A minibinder against the macrolide export protein MacB

The binder covers a largely hydrophobic run of β-strands on MacB, the macrolide export ATP-binding/permease protein from Bacillota, together with the helices and charged loops beside them. The target sequence may represent just one domain.

Target sequence: MFQQYYLLPNLNVDKNVKMGADLVGNREYKQIIEAVGLNDKTDKFPSELSGGEQQRVSVARALAKKPKVLFLDEPTGALDEETGRLILDYIFKLHKKLHFTIIMVTHNTNIADMANTVIKMNSGKVVESYSNREQKSAYVIGW

Starting binder: QNFDPEADRRVLRRILEDGEIDVVELGGMSLDEILREVIEEARDDEEIRSMAERLLRRVEEARNQ

Backbone model:
Amino acid sequence: MFQQYYLLPNLNVDKNVKMGADLVGNREYKQIIEAVGLNDKTDKFPSELSGGEQQRVSVARALAKKPKVLFLDEPTGALDEETGRLILDYIFKLHKKLHFTIIMVTHNTNIADMANTVIKMNSGKVVESYSNREQKSAYVIGW
Amino acid sequence: QNFDPEADRRVLRRILEDGEIDVVELGGMSLDEILREVIEEARDDEEIRSMAERLLRRVEEARNQ
């Protein structure tokens, strides 16, 4: 279970994201809710959201801390293909808009085509490292 | 606090312990640059710092080969 994915069911979208913002005194967290496309759902509770919407809330909560780096652990592992591609596309566009770096760990080798750099690991050892000349969109990669 | 310690701990543990896994970098920082910042910021979390130091050595060794 992704810690970033698990939302507090008794808090709406605004309150879930605010939890991240309050840790660092970020009074402008609502801009992050807008950036993940959830402005019209701020009063909704997690049970009223799709799985993809819930994941976007989780990403917004993490970003409300204003990190330089966002660590993601298998961010699409619980999602179907259509929703997974949507979430990856949102995260990719968001990192460009808000200027943070993403470090993602995944067993889905197709996601590697979206990256600047891929480091293939096995039990803590680097097996291969390469950079992509072009980063493919979430809608072009395999699944 | 620039990082989420619990998420950082899980990701670092996955990289160090899982069999085959891909680490995907998007943005302006490389993994080695990020690990150096994690080490500096995790002064009071010995587990995170130890994991980050181990991984940094592995990444640097591979780059220097």
């Amino acid at each position: 279970m992704f810690q970033q994915y698990y939302l507090l069911p008794n808090l709406n979208v605004d309150k879930n994201v605010k939890m991240g913002a309050d840790l660092v005194g970020n009074r402008e967290y609502k801009q992050i809710i807008e950036a993940v496309g959830l402005n019209d759902k701020t009063d909704k509770f997690p049970s009223e959201l799709s799985g993809g919407e819930q994941q976007r809330v989780s990403v917004a909560r993490a970003l409300a801390k204003k990190p330089k780096v966002l660590f993601l652990d298998e961010p699409t592992g619980a999602l179907d293909e259509e929703t997974g591609r949507l979430i990856l596309d949102y995260i990719f566009k968001l990192h460009k808009k808000l200027h943070f770096t993403i470090i993602m760990v995944t067993h889905n080798t197709n996601i590697a085509d979206m990256a600047n750099t891929v480091i293939k690991m096995n039990s803590g050892k680097v097996v291969e490292s390469y950079s992509n000349r072009e980063q493919k969109s979430a809608y072009v990669i395999g699944w | 606090q620039n990082f989420d310690p619990e998420a950082d701990r899980r990701v670092l543990r996955r990289i160090l312990e899982d069999g085959e896994i891909d680490v995907v970098e998007l943005g302006g920082m490389s993994l080695d640059e990020i690990l150096r910042e994690v080490i500096e910021e995790a002064r009071d979390d010995e587990e995170i710092r130890s994991m980050a130091e181990r991984l940094l050595r592995r990444v640097e060794e591979a780059r220097n080969q």

The 65-residue binder has three helices and one strand. That strand lies between two target strands, hydrogen bonding to the backbone of target I102, M104 and T106 on one side and T117, I119 and M121 on the other. Its first helix crosses target F71, D73 and V105. All structures here are computed, and every effect on binding is inferred from those models, not measured. Each step mutates the parent sequence, the best binder so far.

The first step, D22W, is predicted to leave binding about the same. This strand position trades its salt bridge with target K120 for ring contacts with K120 and T109, keeping its backbone bond to T106. Binder E20 picks up the salt bridge, which may compensate. The parent sequence keeps D22.

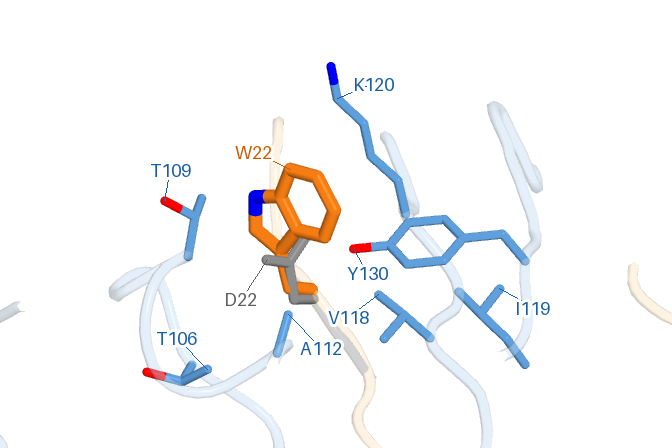
D22W near target T106, T109 and K120, with the old side chain gray, the new one orange and target residues blue, as in all the close-ups. Only one of the repeated predictions is pictured each time, with dashes for its possible hydrogen bonds; the text goes by what most predictions agree on, which may be fewer bonds.

For F3Y+E6V+E25Y, the predicted effect is negative. On the strand, Y25 adds target I119 to the glutamate's contacts with I103 and T117. Near the binder's N terminus, however, Y3 loses target V69 and F71, and V6 loses target Q3. Those losses may outweigh the gain, though the three mutations cannot be separated.

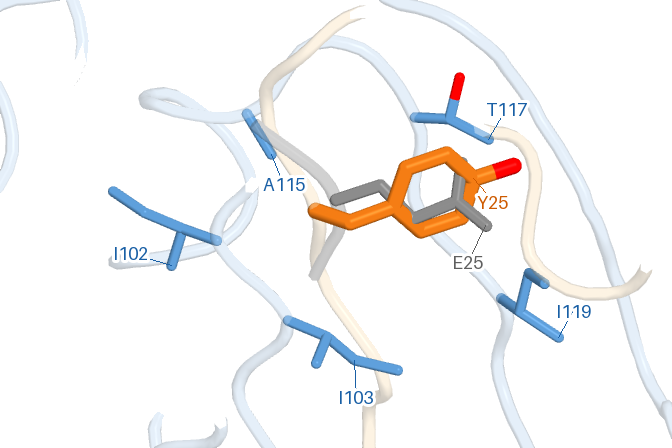
E25Y beside target I103, T117 and I119.

R10Q+V11L+L31D is predicted to weaken binding greatly, and the binder cannot be placed with confidence. In the parent sequence, the first helix sets R10 against target Q3 and V11 against F71, D73 and V105, while L31 in the second helix covers target I119. Putting a carboxylate against that isoleucine is a plausible cost, as is crowding at position 11.

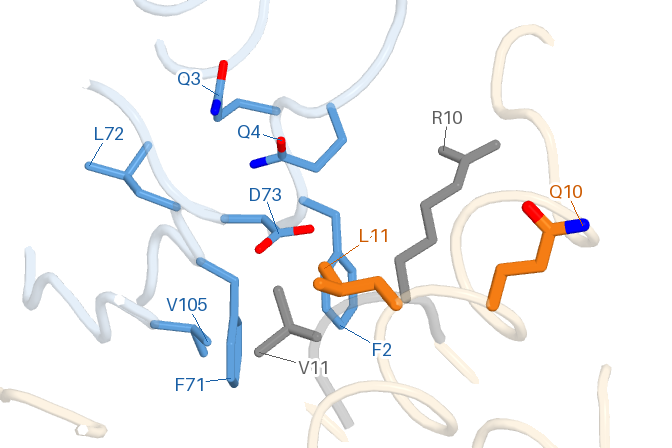
V11L and R10Q with target Q3, F71, D73 and V105.

With N2R+L26F+R58I, the predicted effect is positive. Binder L26 already occupies a hydrophobic pocket formed by target F92, H95, I102 and A115; phenylalanine keeps these contacts and reaches M104 and M114 too. Nearby, binder V24 gains target M104, A112 and V118. R2 only grazes the target, as N2 did, and I58 in the third helix contacts target G124 instead of K125. Binder F3 and D4 lose their contacts. Fuller occupation of the pocket is the likeliest explanation, although F26 is not tested alone. All three mutations enter the parent sequence.

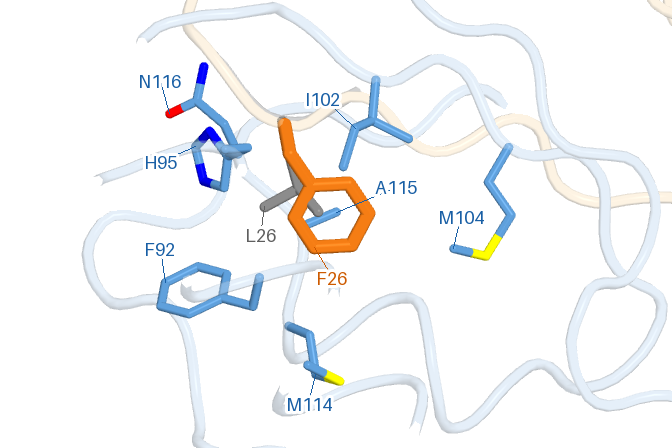
L26F among target F92, H95, I102, M104, M114 and A115.

E6G makes no appreciable difference to predicted binding and is not retained. This glutamate in the first helix only brushes target Q3, so glycine seems to give up little.

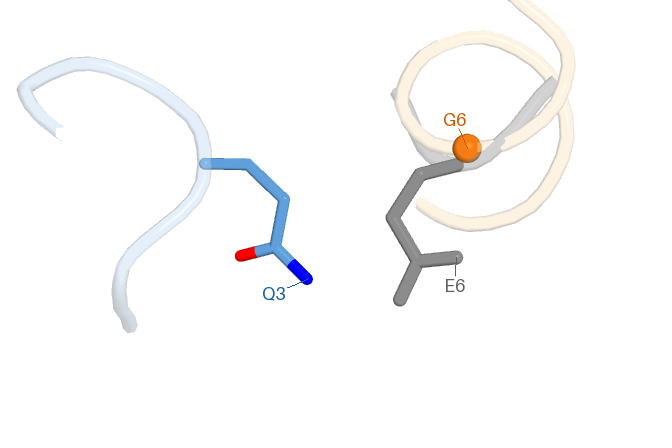
E6G near target Q3.

L16V+D22N+M29L has a strongly negative predicted effect. V16, at the end of the first helix, keeps its backbone bond to target G124. N22 loses the salt bridge to target K120 but adds contact with T106, while L29, in the loop after the strand, lets go of target V69 and hardly reaches T101. Since D22W gave up the same salt bridge harmlessly, albeit with E20 stepping in, that loss alone may not explain the drop.

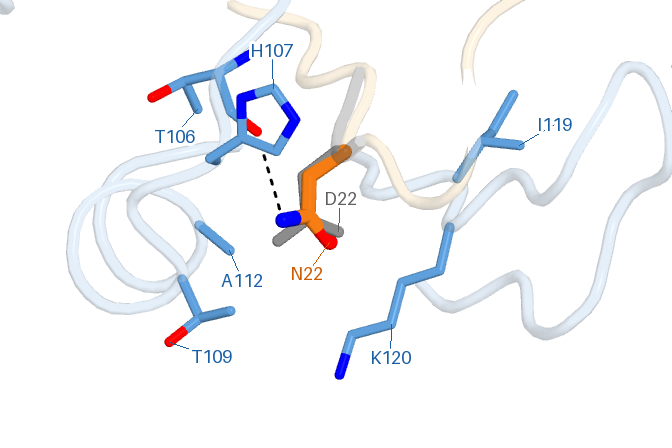
D22N beside target T106 and K120.

D8N+V23D+E37Y is predicted to weaken binding severely, leaving no reliable model of the complex. Previously, binder D8 lay against target F71, V23 made a backbone bond to I119, and E37 paired with K68. V23D is my main suspect, because it puts a charge among hydrophobic target side chains in the middle of the shared sheet, but the lost salt bridge could also matter.

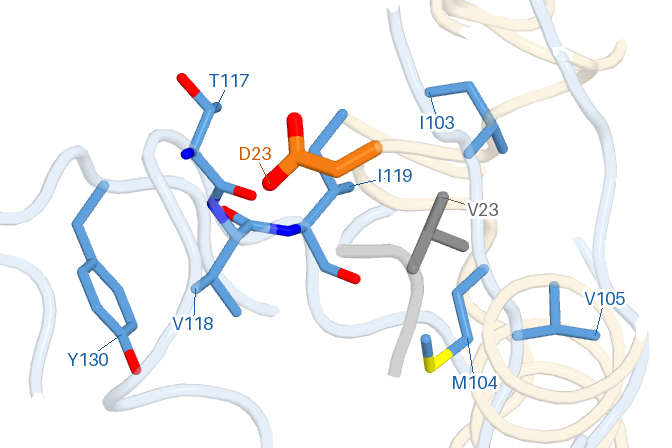
V23D, laid onto the earlier design's pose, near target I103, V105 and I119.

For L16K+I21L+I34A, the predicted effect is strongly negative. K16 preserves the backbone bond to target G124, and L21 keeps the isoleucine's contacts with target V105, H107 and M121 while adding T106. In the second helix, A34 retains target V69 and I103 but loses F71 and T101. The smaller side chain may leave a gap, and leucine generally suits a strand less well than β-branched isoleucine.

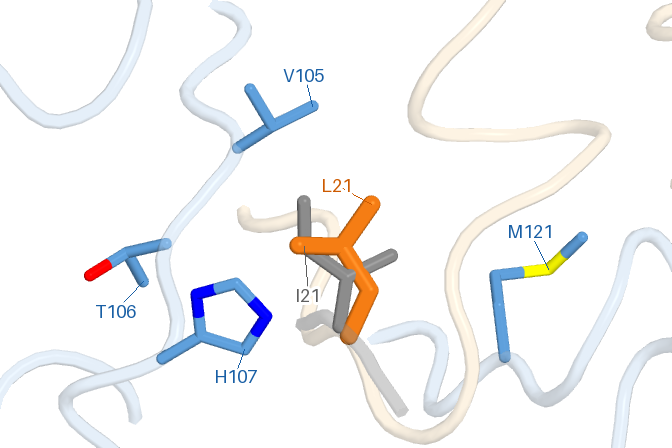
I21L with target V105, T106, H107 and M121.

G27D on its own is predicted to weaken binding sharply. The glycine just past the strand makes only glancing contacts, whereas aspartate presses against target H95 and T101 and forms hydrogen bonds with T101 and N116. The added contacts do not explain the loss. Perhaps this turn needs glycine's backbone freedom, or the carboxylate is costly to bury.

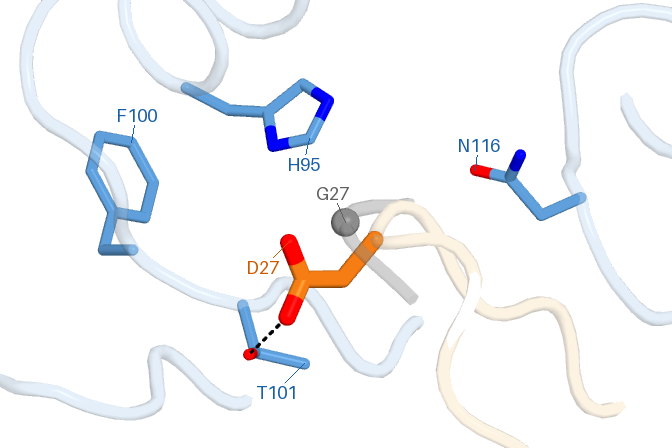
G27D among target H95, F100, T101 and N116.

Predicted binding is essentially unchanged by A7L. Alanine in the first helix skims target F71, and leucine merely skims F71 and D73, apparently burying little more. The parent sequence stays as it is.

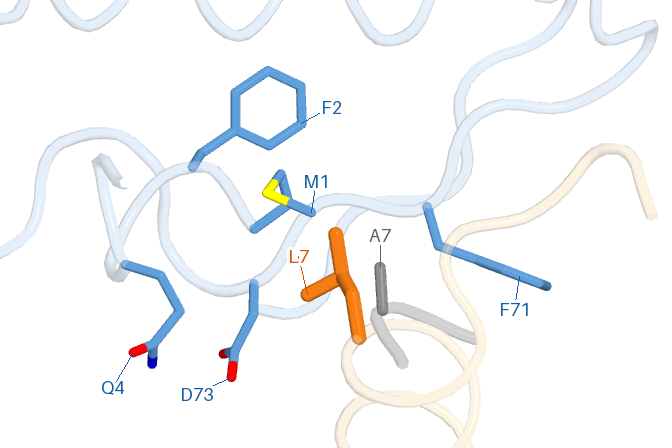
A7L near target F71 and D73.

D8L+V11N+V24R has a negative predicted effect. L8 stays against target F71, but N11 loses D73 and V105. R24 keeps its backbone bond to target M104 while losing the side-chain contact, reaching instead to T106 and the backbone of N108. Both valines occupied mostly nonpolar sites, which polar replacements probably fill less well.

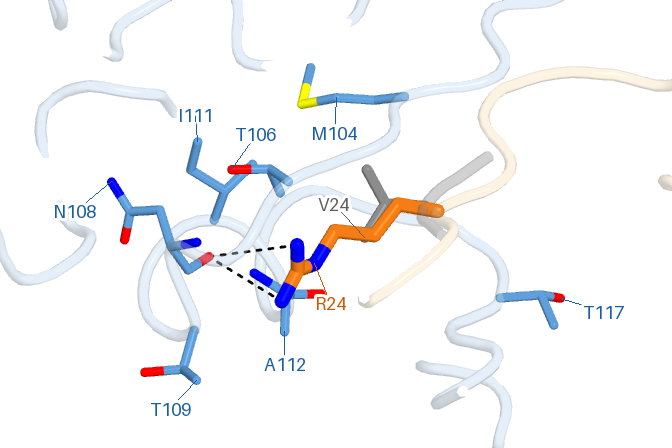
V24R with target M104, T106, N108 and A112.

The predicted effect of Q1W+E25Q+L31I is neutral, and none is carried forward. W1 has no lasting contact where glutamine had only faint ones. Q25 keeps target I103 and the hydrogen bonds to T117, and I31 covers target I119 as leucine did. Position 25 does not appear to need its charge.

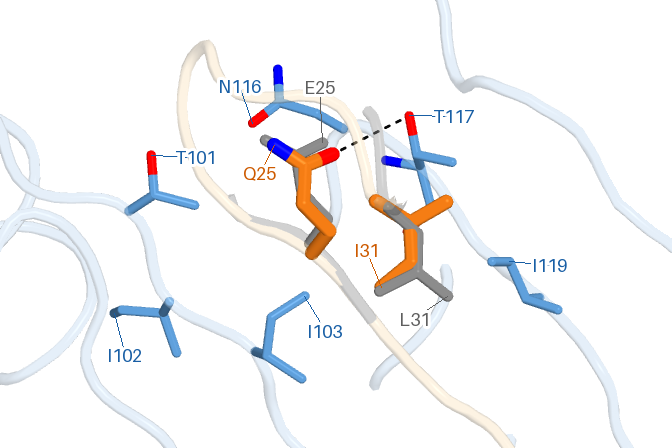
E25Q and L31I near target I103, T117 and I119.

E25F also leaves predicted binding about where it was. The ring gives up the glutamate's side-chain hydrogen bonds to target N116 and T117 and lies across I103, T117 and I119, with the backbone pairing intact. The exchange seems to be an even one.

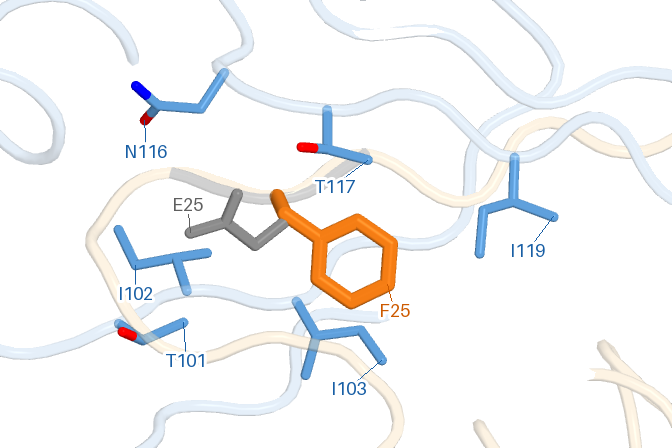
E25F beside target I103, N116, T117 and I119.

D8L+E20Q+E25D produces no clear predicted change either. L8 still contacts target F71, and Q20 keeps its backbone bond to target H107. The shorter D25 loses target T101 and I103 but holds on to T117. The parent sequence is unchanged, and the tolerance of D8L here points toward V11N or V24R in the earlier loss.

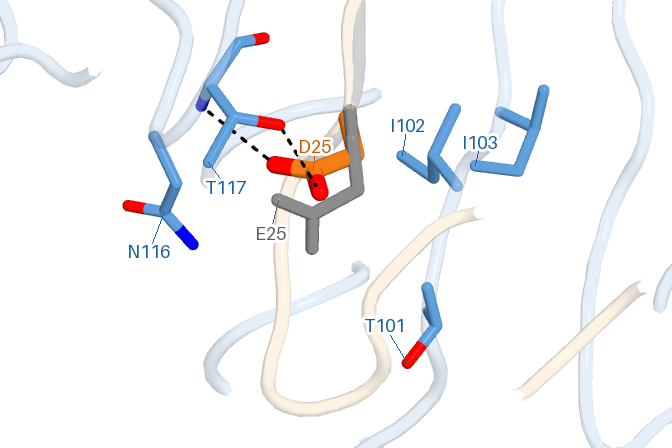
E25D near target T101, I103 and T117.

E17V+I21L+D22F is predicted to weaken binding greatly. V17, like the glutamate, scarcely meets target S123. L21 again adds target T106, and F22 trades the salt bridge to target K120 for contacts with T109 and K120, much as the tolerated tryptophan did. The contacts offer little explanation, but I21L now appears in two large losses, which makes it suspect.

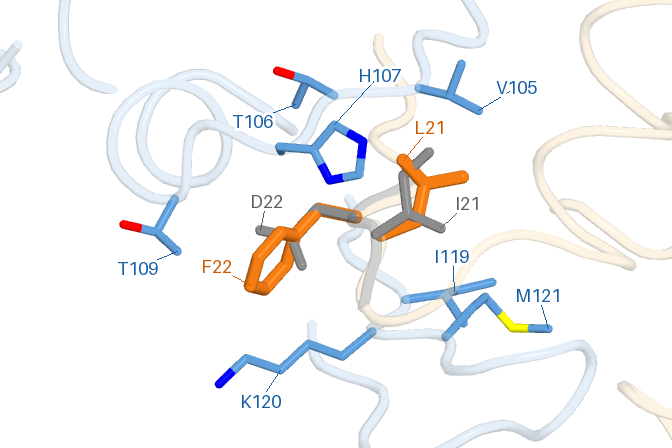
D22F and I21L with target V105, T106, H107, T109, K120 and M121.

With V11I+D18K+E20Q, the predicted effect is strongly negative. I11 keeps target F71 and D73 but loses V105, and K18, in the loop before the strand, loses the backbone bond to target S123. Binder R10 and R14 also lose contacts with target D73 and H107, respectively, suggesting a shifted helix. Q20 keeps its backbone bond and was tolerated before, so the other two mutations are likelier causes.

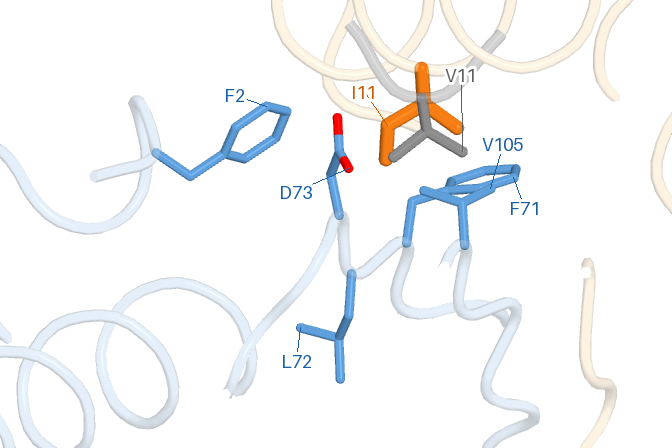
V11I beside target F71, D73 and V105.

D4W+V11A+D18L brings a large predicted weakening. Position 4 has no stable contact before or after, and L18 preserves the backbone bond to target S123. A11 retains only target F71, and binder R10 and R14 lose the same contacts as in the previous step. Valine may be the size that seats this helix, though the aspartate at position 18 could matter for the loop's shape.

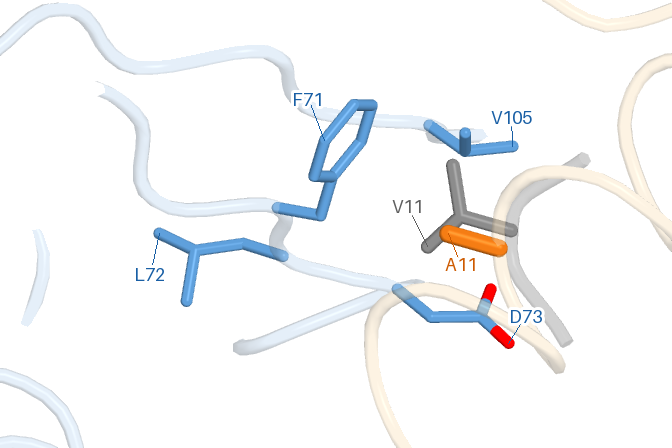
V11A with target F71, D73 and V105.

E25L is predicted to strengthen binding and joins the parent sequence. Leucine drops the glutamate's side-chain hydrogen bonds, keeps the backbone bonds to target N116 and T117, and rests on I103, T117 and I119. Binder V23 also settles against target I103 and I119, extending the hydrophobic cluster. Phenylalanine reached the same target residues without benefit, so leucine's advantage probably lies in shape rather than hydrophobicity alone.

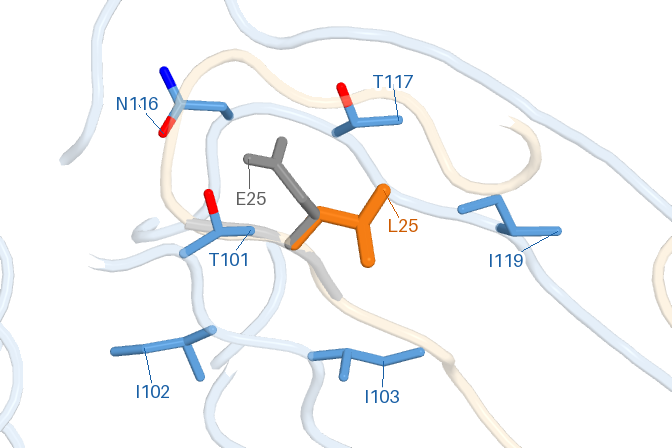
E25L against target I103, T117 and I119.

R10S has no appreciable predicted effect, and arginine stays. Serine replaces the salt bridge to target D73 with a hydrogen bond. Binder R14 also pairs with D73 in the parent sequence, which may make this charge dispensable.

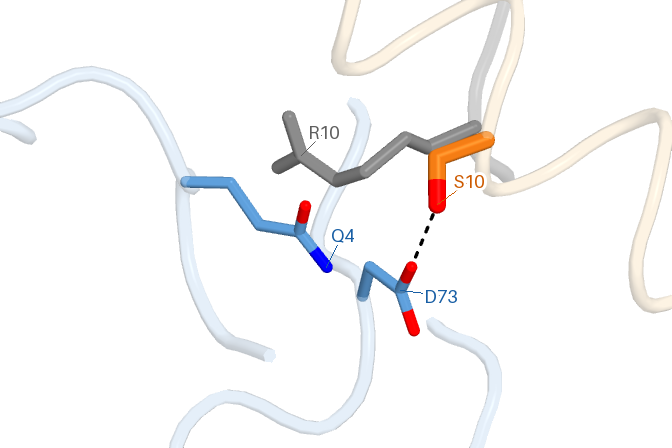
R10S near target Q4 and D73.

The best design is therefore N2R+E25L+L26F+R58I. It is predicted to bind far more strongly than the starting binder, and its interface is modelled with confidence.

Final binder: QRFDPEADRRVLRRILEDGEIDVVLFGGMSLDEILREVIEEARDDEEIRSMAERLLRIVEEARNQ

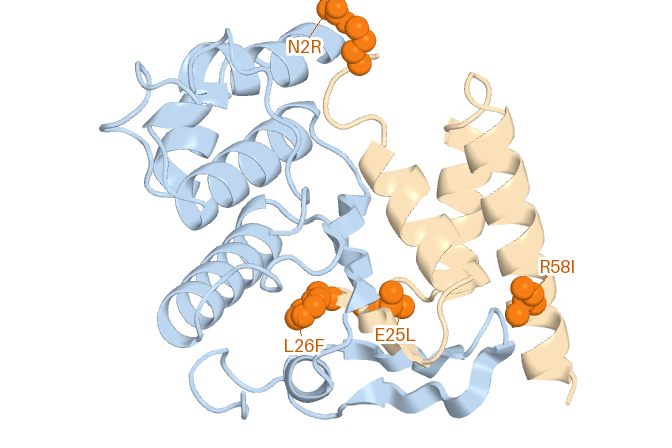
The final complex, with the target pale blue, the binder pale orange and the side chains that differ from the start as orange spheres.

The predictions favor a binder strand that pairs with the target backbone on both sides and carries well-fitted hydrophobic side chains. That means I21 against target V105, V23 and L25 over I103 and I119, V24 against M104 and A112, and F26 in the pocket lined by F92, H95 and M114, followed by glycine at position 27. Around the strand, they favor V11 against target F71 and V105, and nonpolar bulk at binder positions 29, 31 and 34. Binder R14, D22 and E37 supply salt bridges at the edges, while positions 6, 7, 10 and 25 accept substitutions without predicted loss.

The clearest thing to avoid is aspartate at binder position 27. Charges at positions 23, 24 and 31, leucine at 21, alanine at 34 and replacements of L16, D18 or V11 are also disfavored, though that evidence comes only from combined mutations. On this surface, the models appear to reward a close hydrophobic fit more than extra contacts as such.